Changing a nanobody against a B3 domain-containing protein

The target is a B3 domain-containing protein from Fagaceae: MFKFTRVEVEHIFQNLDAEKVQKVKGGQDVRMKMVDFDTGTEHELLLRKVRHGDVYGFKLGWLTHFVVRRRLKVGEGIGLFVDQKSSKFYFSILSRAER

The starting binder is a nanobody, numbered sequentially along its chain: QVQLVESGGGLVQAGGSLRLSCAVSGRTSNIFAMGWFRQAPGKEREFVATISRNGRNTLYADSVKGRFTISRDTAKNMVFLQMNSLKIEDTALYYCAVEGIFRNIGGPDYAVLNYWGQGTQVTVSS

Structure prediction before any mutation:
């Protein structure tokens, strides 16, 4: 599971559709689309509230569509942004661990 | 710190063209995408276009698709916006920006990026 820090959550919620923010804060899983900016492909995943706190993250799709598909490793840098108009996430790999 | 400097704005007749430039300097290692935004008087700032770090993938607002083209020169850390078939409603202050989240996988490092240039004015006359 990919969990956001409090500062990252604040940024994300400022840039997401207010309806989606209300749903996820209320404990609903929200279907999100994430565009891999490097490959030009779009993938689905769930944004959810983690139990016992105001912690949020991606579940279902993060492992399969990004970690496995792109062979993400510890120590690699990634970038994310949210397009306010579409409420989509955009993903890119910034640095690889082995160089 | 990242510095963004826009240029290329001006006055142009409707149907004309302009090319905006953005020079990027400073610590650029965490920059994954760069974009153009615009703000007309009395309106909220709106997204125009963005381009990926490798320059291969782009996203455009519906209002500019087919008329505007974003590109970058990765060797010089430059981003460009070619604006064709300009309309009066394209009149705005145009900003180059870097916005988003950097994360190091499995490590504690993260950043929320919010860097904006001063803007360059584009005015389209009838």
């Amino acid at each position: 599971m990919f969990k956001f820090t409090r500062v990252e959550v604040e940024h994300i919620f400022q840039n997401l559709d207010a309806e989606k923010v209300q749903k996820v804060k209320g404990g609903q899983d929200v279907r999100m689309k994430m565009v891999d900016f490097d490959t030009g492909t779009e993938h689905e995943l769930l944004l959810r509230k983690v139990r016992h706190g105001d912690v949020y993250g991606f579940k279902l799709g993060w492992l399969t569509h990004f970690v496995v598909r792109r062979r993400l490793k510890v120590g690699e840098g990634i970038g994310l942004f949210v397009d306010q108009k579409s409420s989509k996430f955009y993903f890119s790999i910034l640095s690889r661990a082995e160089r | 710190q990242v510095q963004l400097v826009e240029s290329g704005g001006g006055l142009v007749q409707a149907g004309g063209s302009l090319r905006l430039s953005c020079a990027v300097s400073g610590r650029t290692s965490n920059i994954f995408a760069m974009g153009w935004f615009r703000q007309a008087p009395g309106k909220e700032r709106e997204f125009v276009a963005t381009i990926s770090r490798n320059g291969r993938n782009t996203l455009y607002a519906d209002s500019v698709k087919g008329r505007f083209t974003i590109s970058r020169d990765t060797a010089k850390n430059m981003v460009f916006l070619q604006m064709n078939s300009l309309k009066i409603e394209d009149t705005a202050l145009y900003y180059c920006a870097v916005e988003g989240i950097f994360r190091n996988i499995g490590g504690p490092d993260y950043a929320v990026l919010n860097y904006w240039g001063q803007g360059t004015q584009v005015t389209v006359s009838s």

All structures and binding effects here are predicted from modelled interfaces, not measured.

1. Problem: Does Thr50Val + Arg53Ala strengthen binding to the target? Solution: No, predicted binding stays about the same. In the binder's CDR2 loop, Thr50 lies against target Phe37 and Arg53 against target Leu94. The variant has no reliable pose, so contacts cannot explain the tie. The starting design stays.

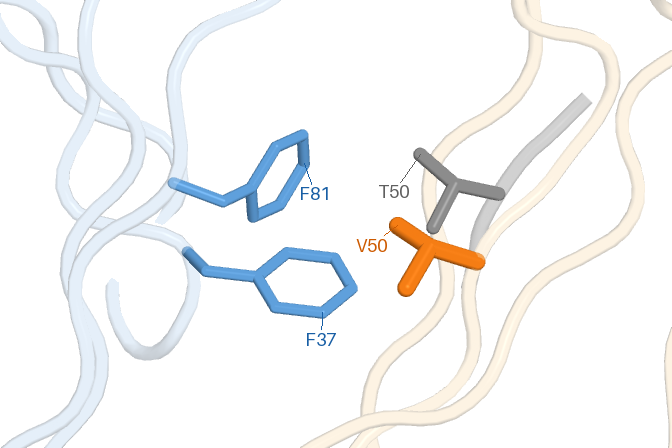
Thr50Val near target Phe37 and Phe81, with the old side chain gray, the new one orange and target residues blue. Dashes in these pictures mark polar contacts in a single prediction; some don't hold up in repeat predictions, and the text doesn't count them.

2. Problem: Does Phe32Ile + Arg103Phe raise, lower or preserve binding? Solution: It lowers predicted binding. The binder's Phe32, in CDR1, covers target strand residues including Leu80, Phe81 and Leu94, while Arg103, in CDR3, forms a salt bridge with target Glu8. Losing that ring or that charge could be costly, but the new pose is too uncertain to tell.

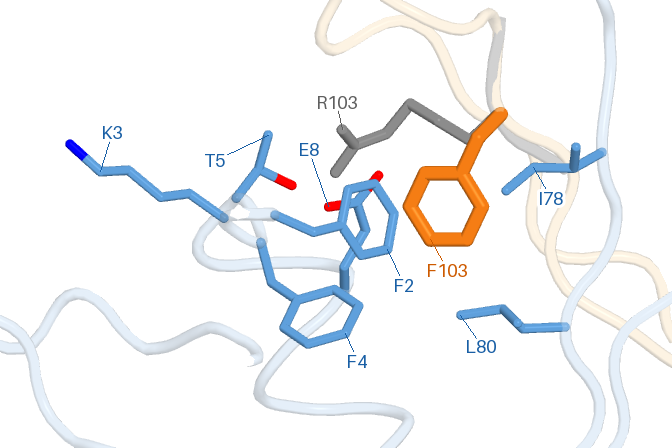
Arg103Phe with target Phe2, Lys3, Glu8 and Ile78.

3. Problem: Is the Phe32Tyr + Thr50Ser + Arg103Gly variant going to bind worse? Solution: Yes, worse, as modelled. Tyrosine keeps the binder's ring at 32 and serine trims position 50, while glycine removes the side chain that pairs with target Glu8. The missing charge is again a suspect, though no dependable pose emerges.

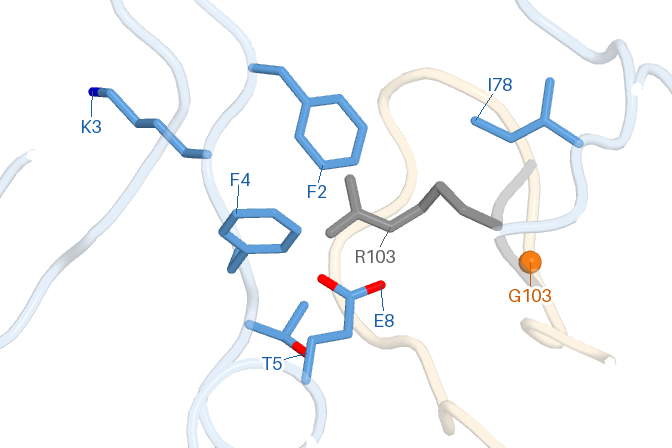
Arg103Gly with target Phe2, Lys3, Glu8 and Ile78.

4. Problem: What does Phe102Tyr + Arg103Lys do to binding? Solution: It strengthens predicted binding. Like phenylalanine, the binder's Tyr102 rests on target Gly77 and Leu94. Lys103 keeps the salt bridge to target Glu8 and the hydrogen bonds to the backbone of target Lys3 and Ile78, and now also packs against Glu8. Lysine may fit more snugly, but neither change is tested alone. Both carry forward.

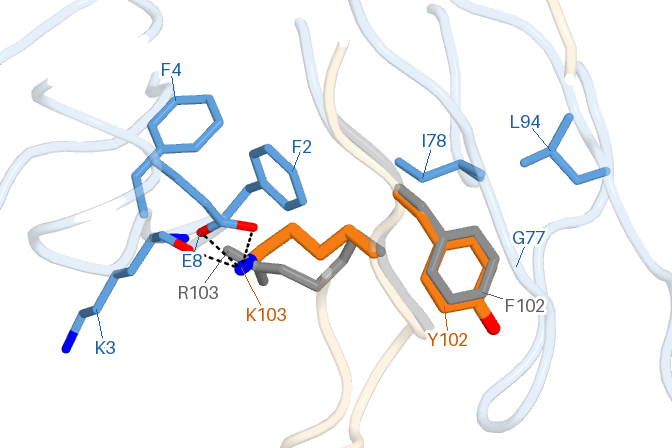
Arg103Lys + Phe102Tyr with target Phe2, Glu8, Gly77 and Leu94.

5. Problem: Can you tell whether Glu99Lys damages the interface? Solution: No damage: it likely benefits binding greatly. This CDR3 position touches target His11 before and after, and the binder's Phe32 loses target Ser92, so contacts do not explain the gain. Perhaps a positive charge suits a target helix that also carries Glu8. Lys99 is kept.

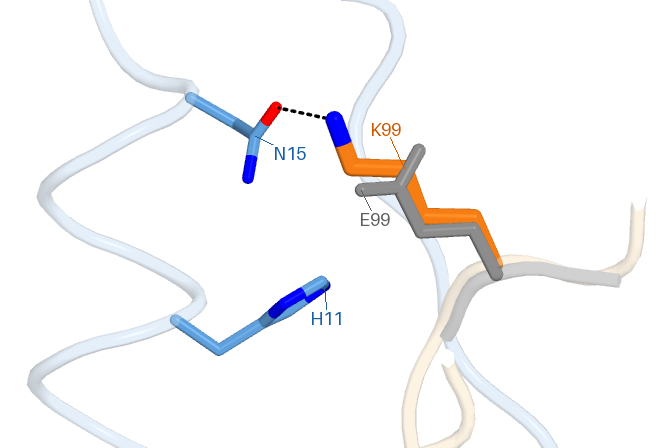
Glu99Lys with target His11 and Asn15.

6. Problem: Does Thr50Phe + Asn57Tyr + Ile105Tyr strengthen binding? Solution: No, predicted binding gets weaker. The binder's Phe50 contacts target Phe81 instead of Phe37, and Tyr57 trades hydrogen bonds to the backbone of target Phe37 and Asp38 for bonding to Gly40. In CDR3, Tyr105 reaches target Val67 and Leu72 but leaves Ile78. The bulky rings may disturb CDR2's fit, since its Asn54 also lets go of target Asp38.

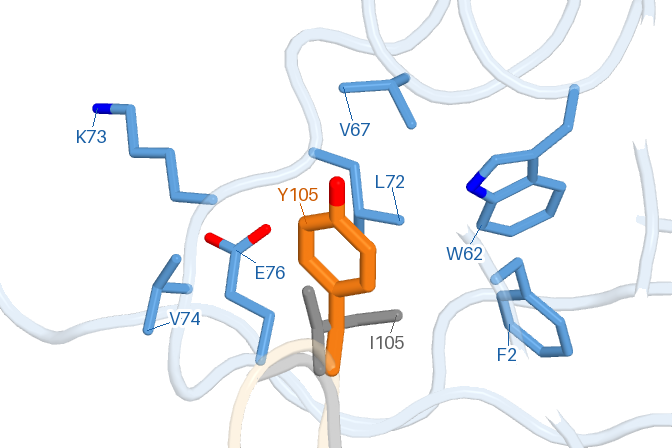
Ile105Tyr with target Trp62, Val67, Leu72 and Lys73.

7. Problem: Does Asn30Arg + Tyr102Phe + Asn104Arg raise, lower or preserve binding? Solution: It raises predicted binding. The binder's position 30 still only grazes target Leu94, the restored Phe102 sits where tyrosine did, and Arg104 bonds to the backbone of target Gly75 as asparagine did. Lys99 even loses target His11. The added positive charge might help, but contacts offer no clear reason. All three changes carry forward.

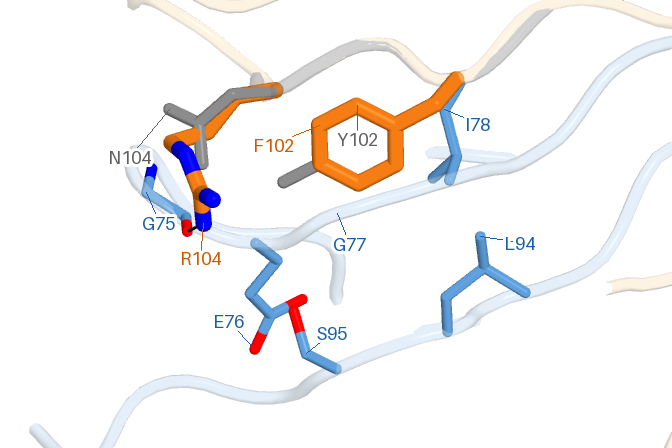
Tyr102Phe + Asn104Arg with target Gly75, Glu76, Gly77 and Leu94.

8. Problem: Is the Thr58Ala + Lys103Arg variant going to bind worse? Solution: Yes, the prediction is worse. The binder's position 58 hardly meets target Phe37 either way. Arg103 keeps the salt bridge but packs against target Ile78 instead of Glu8, and the binder's Ile105 loses target Trp62. This fits a preference for lysine, without isolating it.

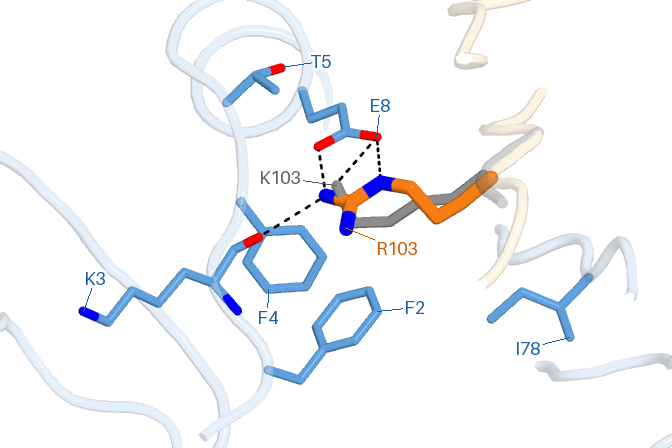
Lys103Arg with target Phe2, Lys3, Glu8 and Ile78.

9. Problem: What does Asn54Ser + Lys103Arg + Ala111Glu do to binding? Solution: It weakens predicted binding. The binder's Ser54 lacks asparagine's hydrogen bond to the backbone of target Asp38, perhaps for want of reach, and Asn57 loses its bond there too. Arg103 repacks as in the previous variant, while position 111 makes no lasting contact as either residue.

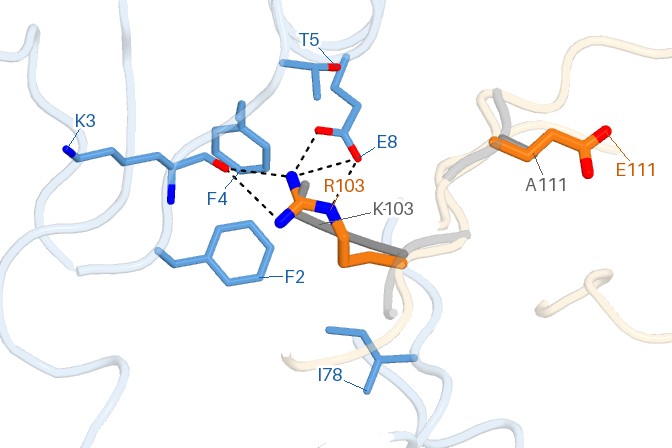
Lys103Arg + Ala111Glu, shown with target Phe2, Lys3, Glu8 and Ile78.

10. Problem: Can you tell whether Ser52Val + Leu59Asn damages the interface? Solution: Yes, binding likely suffers badly. The binder's Val52 still touches target Phe37, but Asn59 gives up leucine's packing on target Asp83 and Tyr90 for a hydrogen bond to Asp83. The binder's Asn54 and Asn57 also release target Asp38. The new bond apparently cannot repay these losses across CDR2.

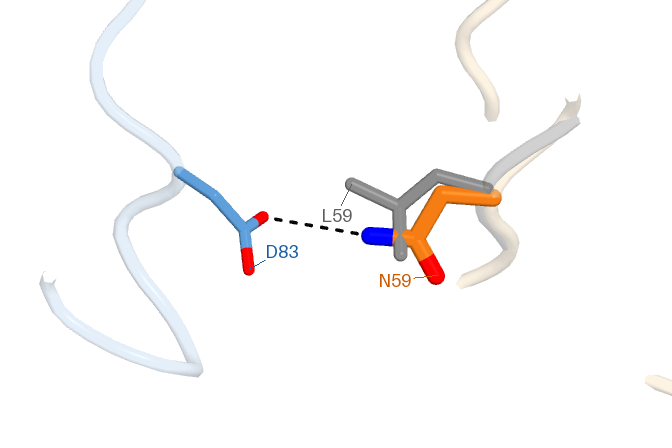
Leu59Asn with target Asp83, the old binder laid onto the new pose.

11. Problem: Does Ser52Asp + Leu59Phe + Ile101Asn strengthen binding? Solution: No, predicted binding gets much weaker. The binder gains a charge where Ser52 meets target Phe37, a larger side chain at 59, and a polar one where Ile101 nestles against target Glu8, His11 and Ile12. Any of these could spoil the packing, and the model finds no trustworthy pose.

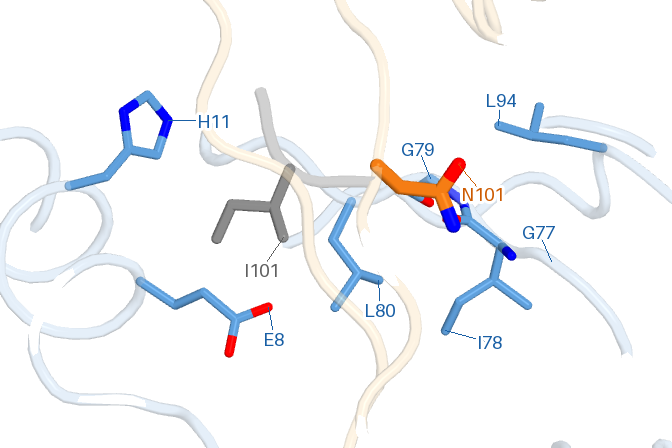
Ile101Asn with target Glu8, His11 and Leu80, the variant laid onto the earlier design's pose.

12. Problem: Does Ser29Asp + Asn57Leu + Ile101Val raise, lower or preserve binding? Solution: It lowers predicted binding sharply. The binder's position 29 stays at the fringe, near target Leu94. Leu57 still touches target Phe37, but its side chain cannot hydrogen-bond to that loop's backbone, and the shorter Val101 no longer reaches target Ile12. Either loss could matter.

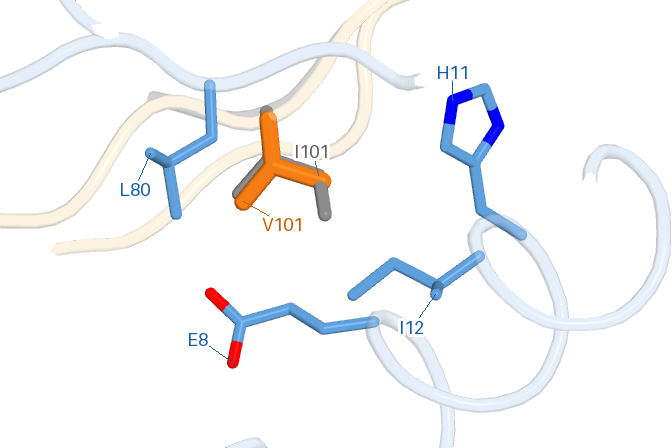
Ile101Val with target Glu8, His11, Ile12 and Leu80.

13. Problem: Is the Ile105His + Ala111Glu variant going to bind worse? Solution: No, it is predicted to bind better. The binder's His105 keeps the backbone pairing with target Gly75 and Glu76 and stays on Lys73, but exchanges Trp62, Val74 and Ile78 for Leu72. The binder's Lys103 picks up target Ile78, and Glu111 has no stable contact. Position 105 apparently need not be greasy, though the cause of the gain is unclear. Both changes join the best design so far.

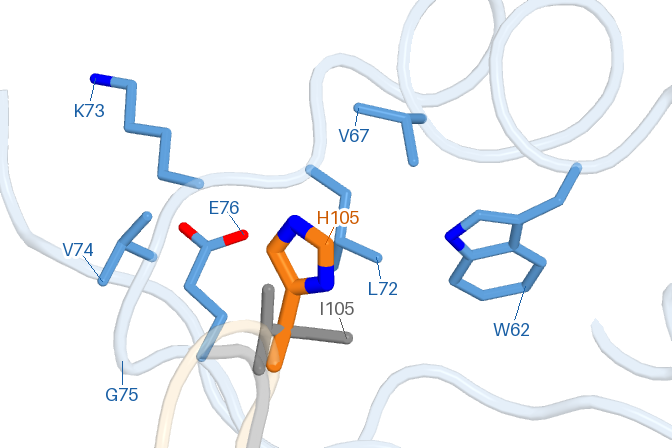
Ile105His with target Trp62, Leu72, Lys73 and Val74.

14. Problem: What does Phe32Ser + Tyr110Trp do to binding? Solution: It weakens predicted binding. The binder's small Ser32 keeps target Gly79 and Leu94 but loses Leu80. In CDR3, Trp110 adds target Val7 to tyrosine's contacts with Thr5 and Glu8. Stripping the ring from the target's strands is a plausible cost, though tryptophan may share the blame.

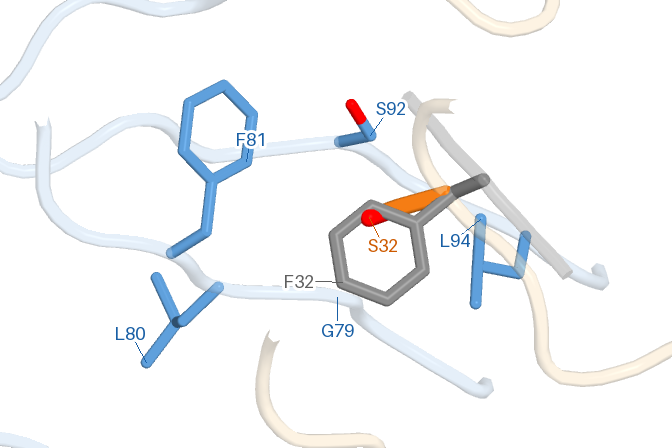
Phe32Ser with target Gly79, Leu80, Phe81 and Leu94.

15. Problem: Can you tell whether Asn54Ser + Arg104Asn damages the interface? Solution: Yes, binding likely suffers a great deal. The binder's Ser54 again drops the bond to target Asp38, and Asn104 merely brushes target Gly75 and Glu76, losing the hydrogen bond to Gly75. Asparagine made that bond in an earlier design, so its hold may depend on its neighbours.

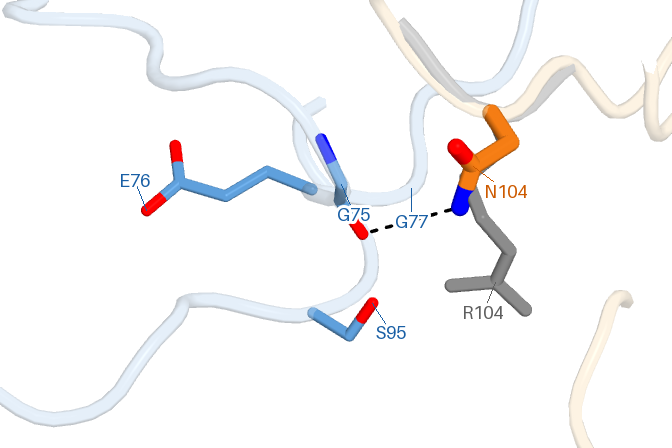
Arg104Asn with target Gly75, Glu76 and Gly77.

16. Problem: Does Ile101Thr strengthen binding? Solution: No, predicted binding gets far weaker. The binder's Thr101 keeps the backbone pairing with target Leu80 and adds a hydrogen bond there, but no longer packs against target Glu8, His11 and Ile12. Further away, CDR2 releases target Asp38, and framework Asp62 loses its salt bridge to target Lys85. This lone change suggests that isoleucine's nonpolar bulk helps seat the whole binder.

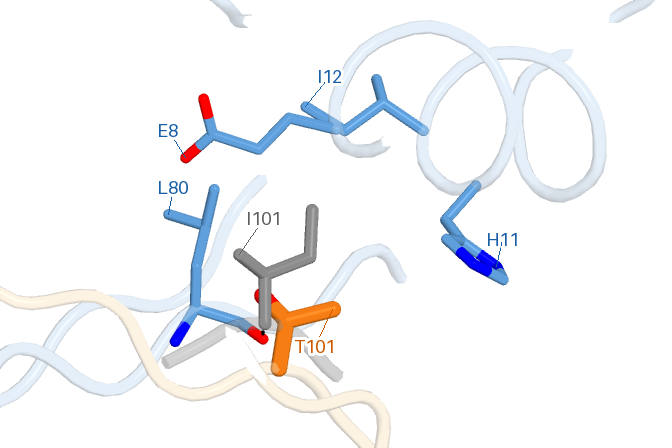
Ile101Thr with target Glu8, His11, Ile12 and Leu80.

The best design overall is variant 13, carrying Asn30Arg + Glu99Lys + Arg103Lys + Asn104Arg + Ile105His + Ala111Glu. It has a confidently modelled interface and is predicted to bind far better than the start: QVQLVESGGGLVQAGGSLRLSCAVSGRTSRIFAMGWFRQAPGKEREFVATISRNGRNTLYADSVKGRFTISRDTAKNMVFLQMNSLKIEDTALYYCAVKGIFKRHGGPDYEVLNYWGQGTQVTVSS

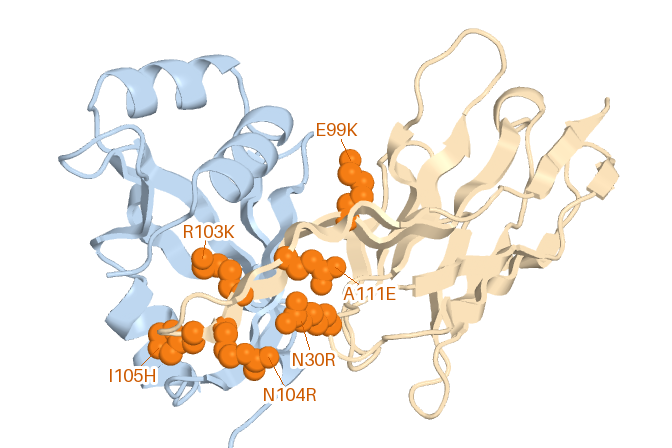
The final complex, with the target pale blue, the binder pale orange and side chains that differ from the start as orange spheres.

For this target, the predictions favor a CDR3 that pairs its backbone with target Gly75, Glu76, Ile78 and Leu80 while packing against the helix bearing Glu8 and His11. The clearest preferences, each tested alone, are the binder's Ile101 over threonine and Lys99 over glutamate. Variants with several changes also point to lysine at 103 for target Glu8, a ring at 102 over target Leu94, arginine at 104 and histidine at 105.

Outside CDR3, they favor keeping the binder's Phe32 on the target's strands, Asn54 and Asn57 bonded to the backbone around target Asp38, and Leu59 against target Tyr90. They advise against shrinking position 101 or making it polar, removing the charge at 103, or trading CDR2's existing fit for bigger rings or a new hydrogen bond.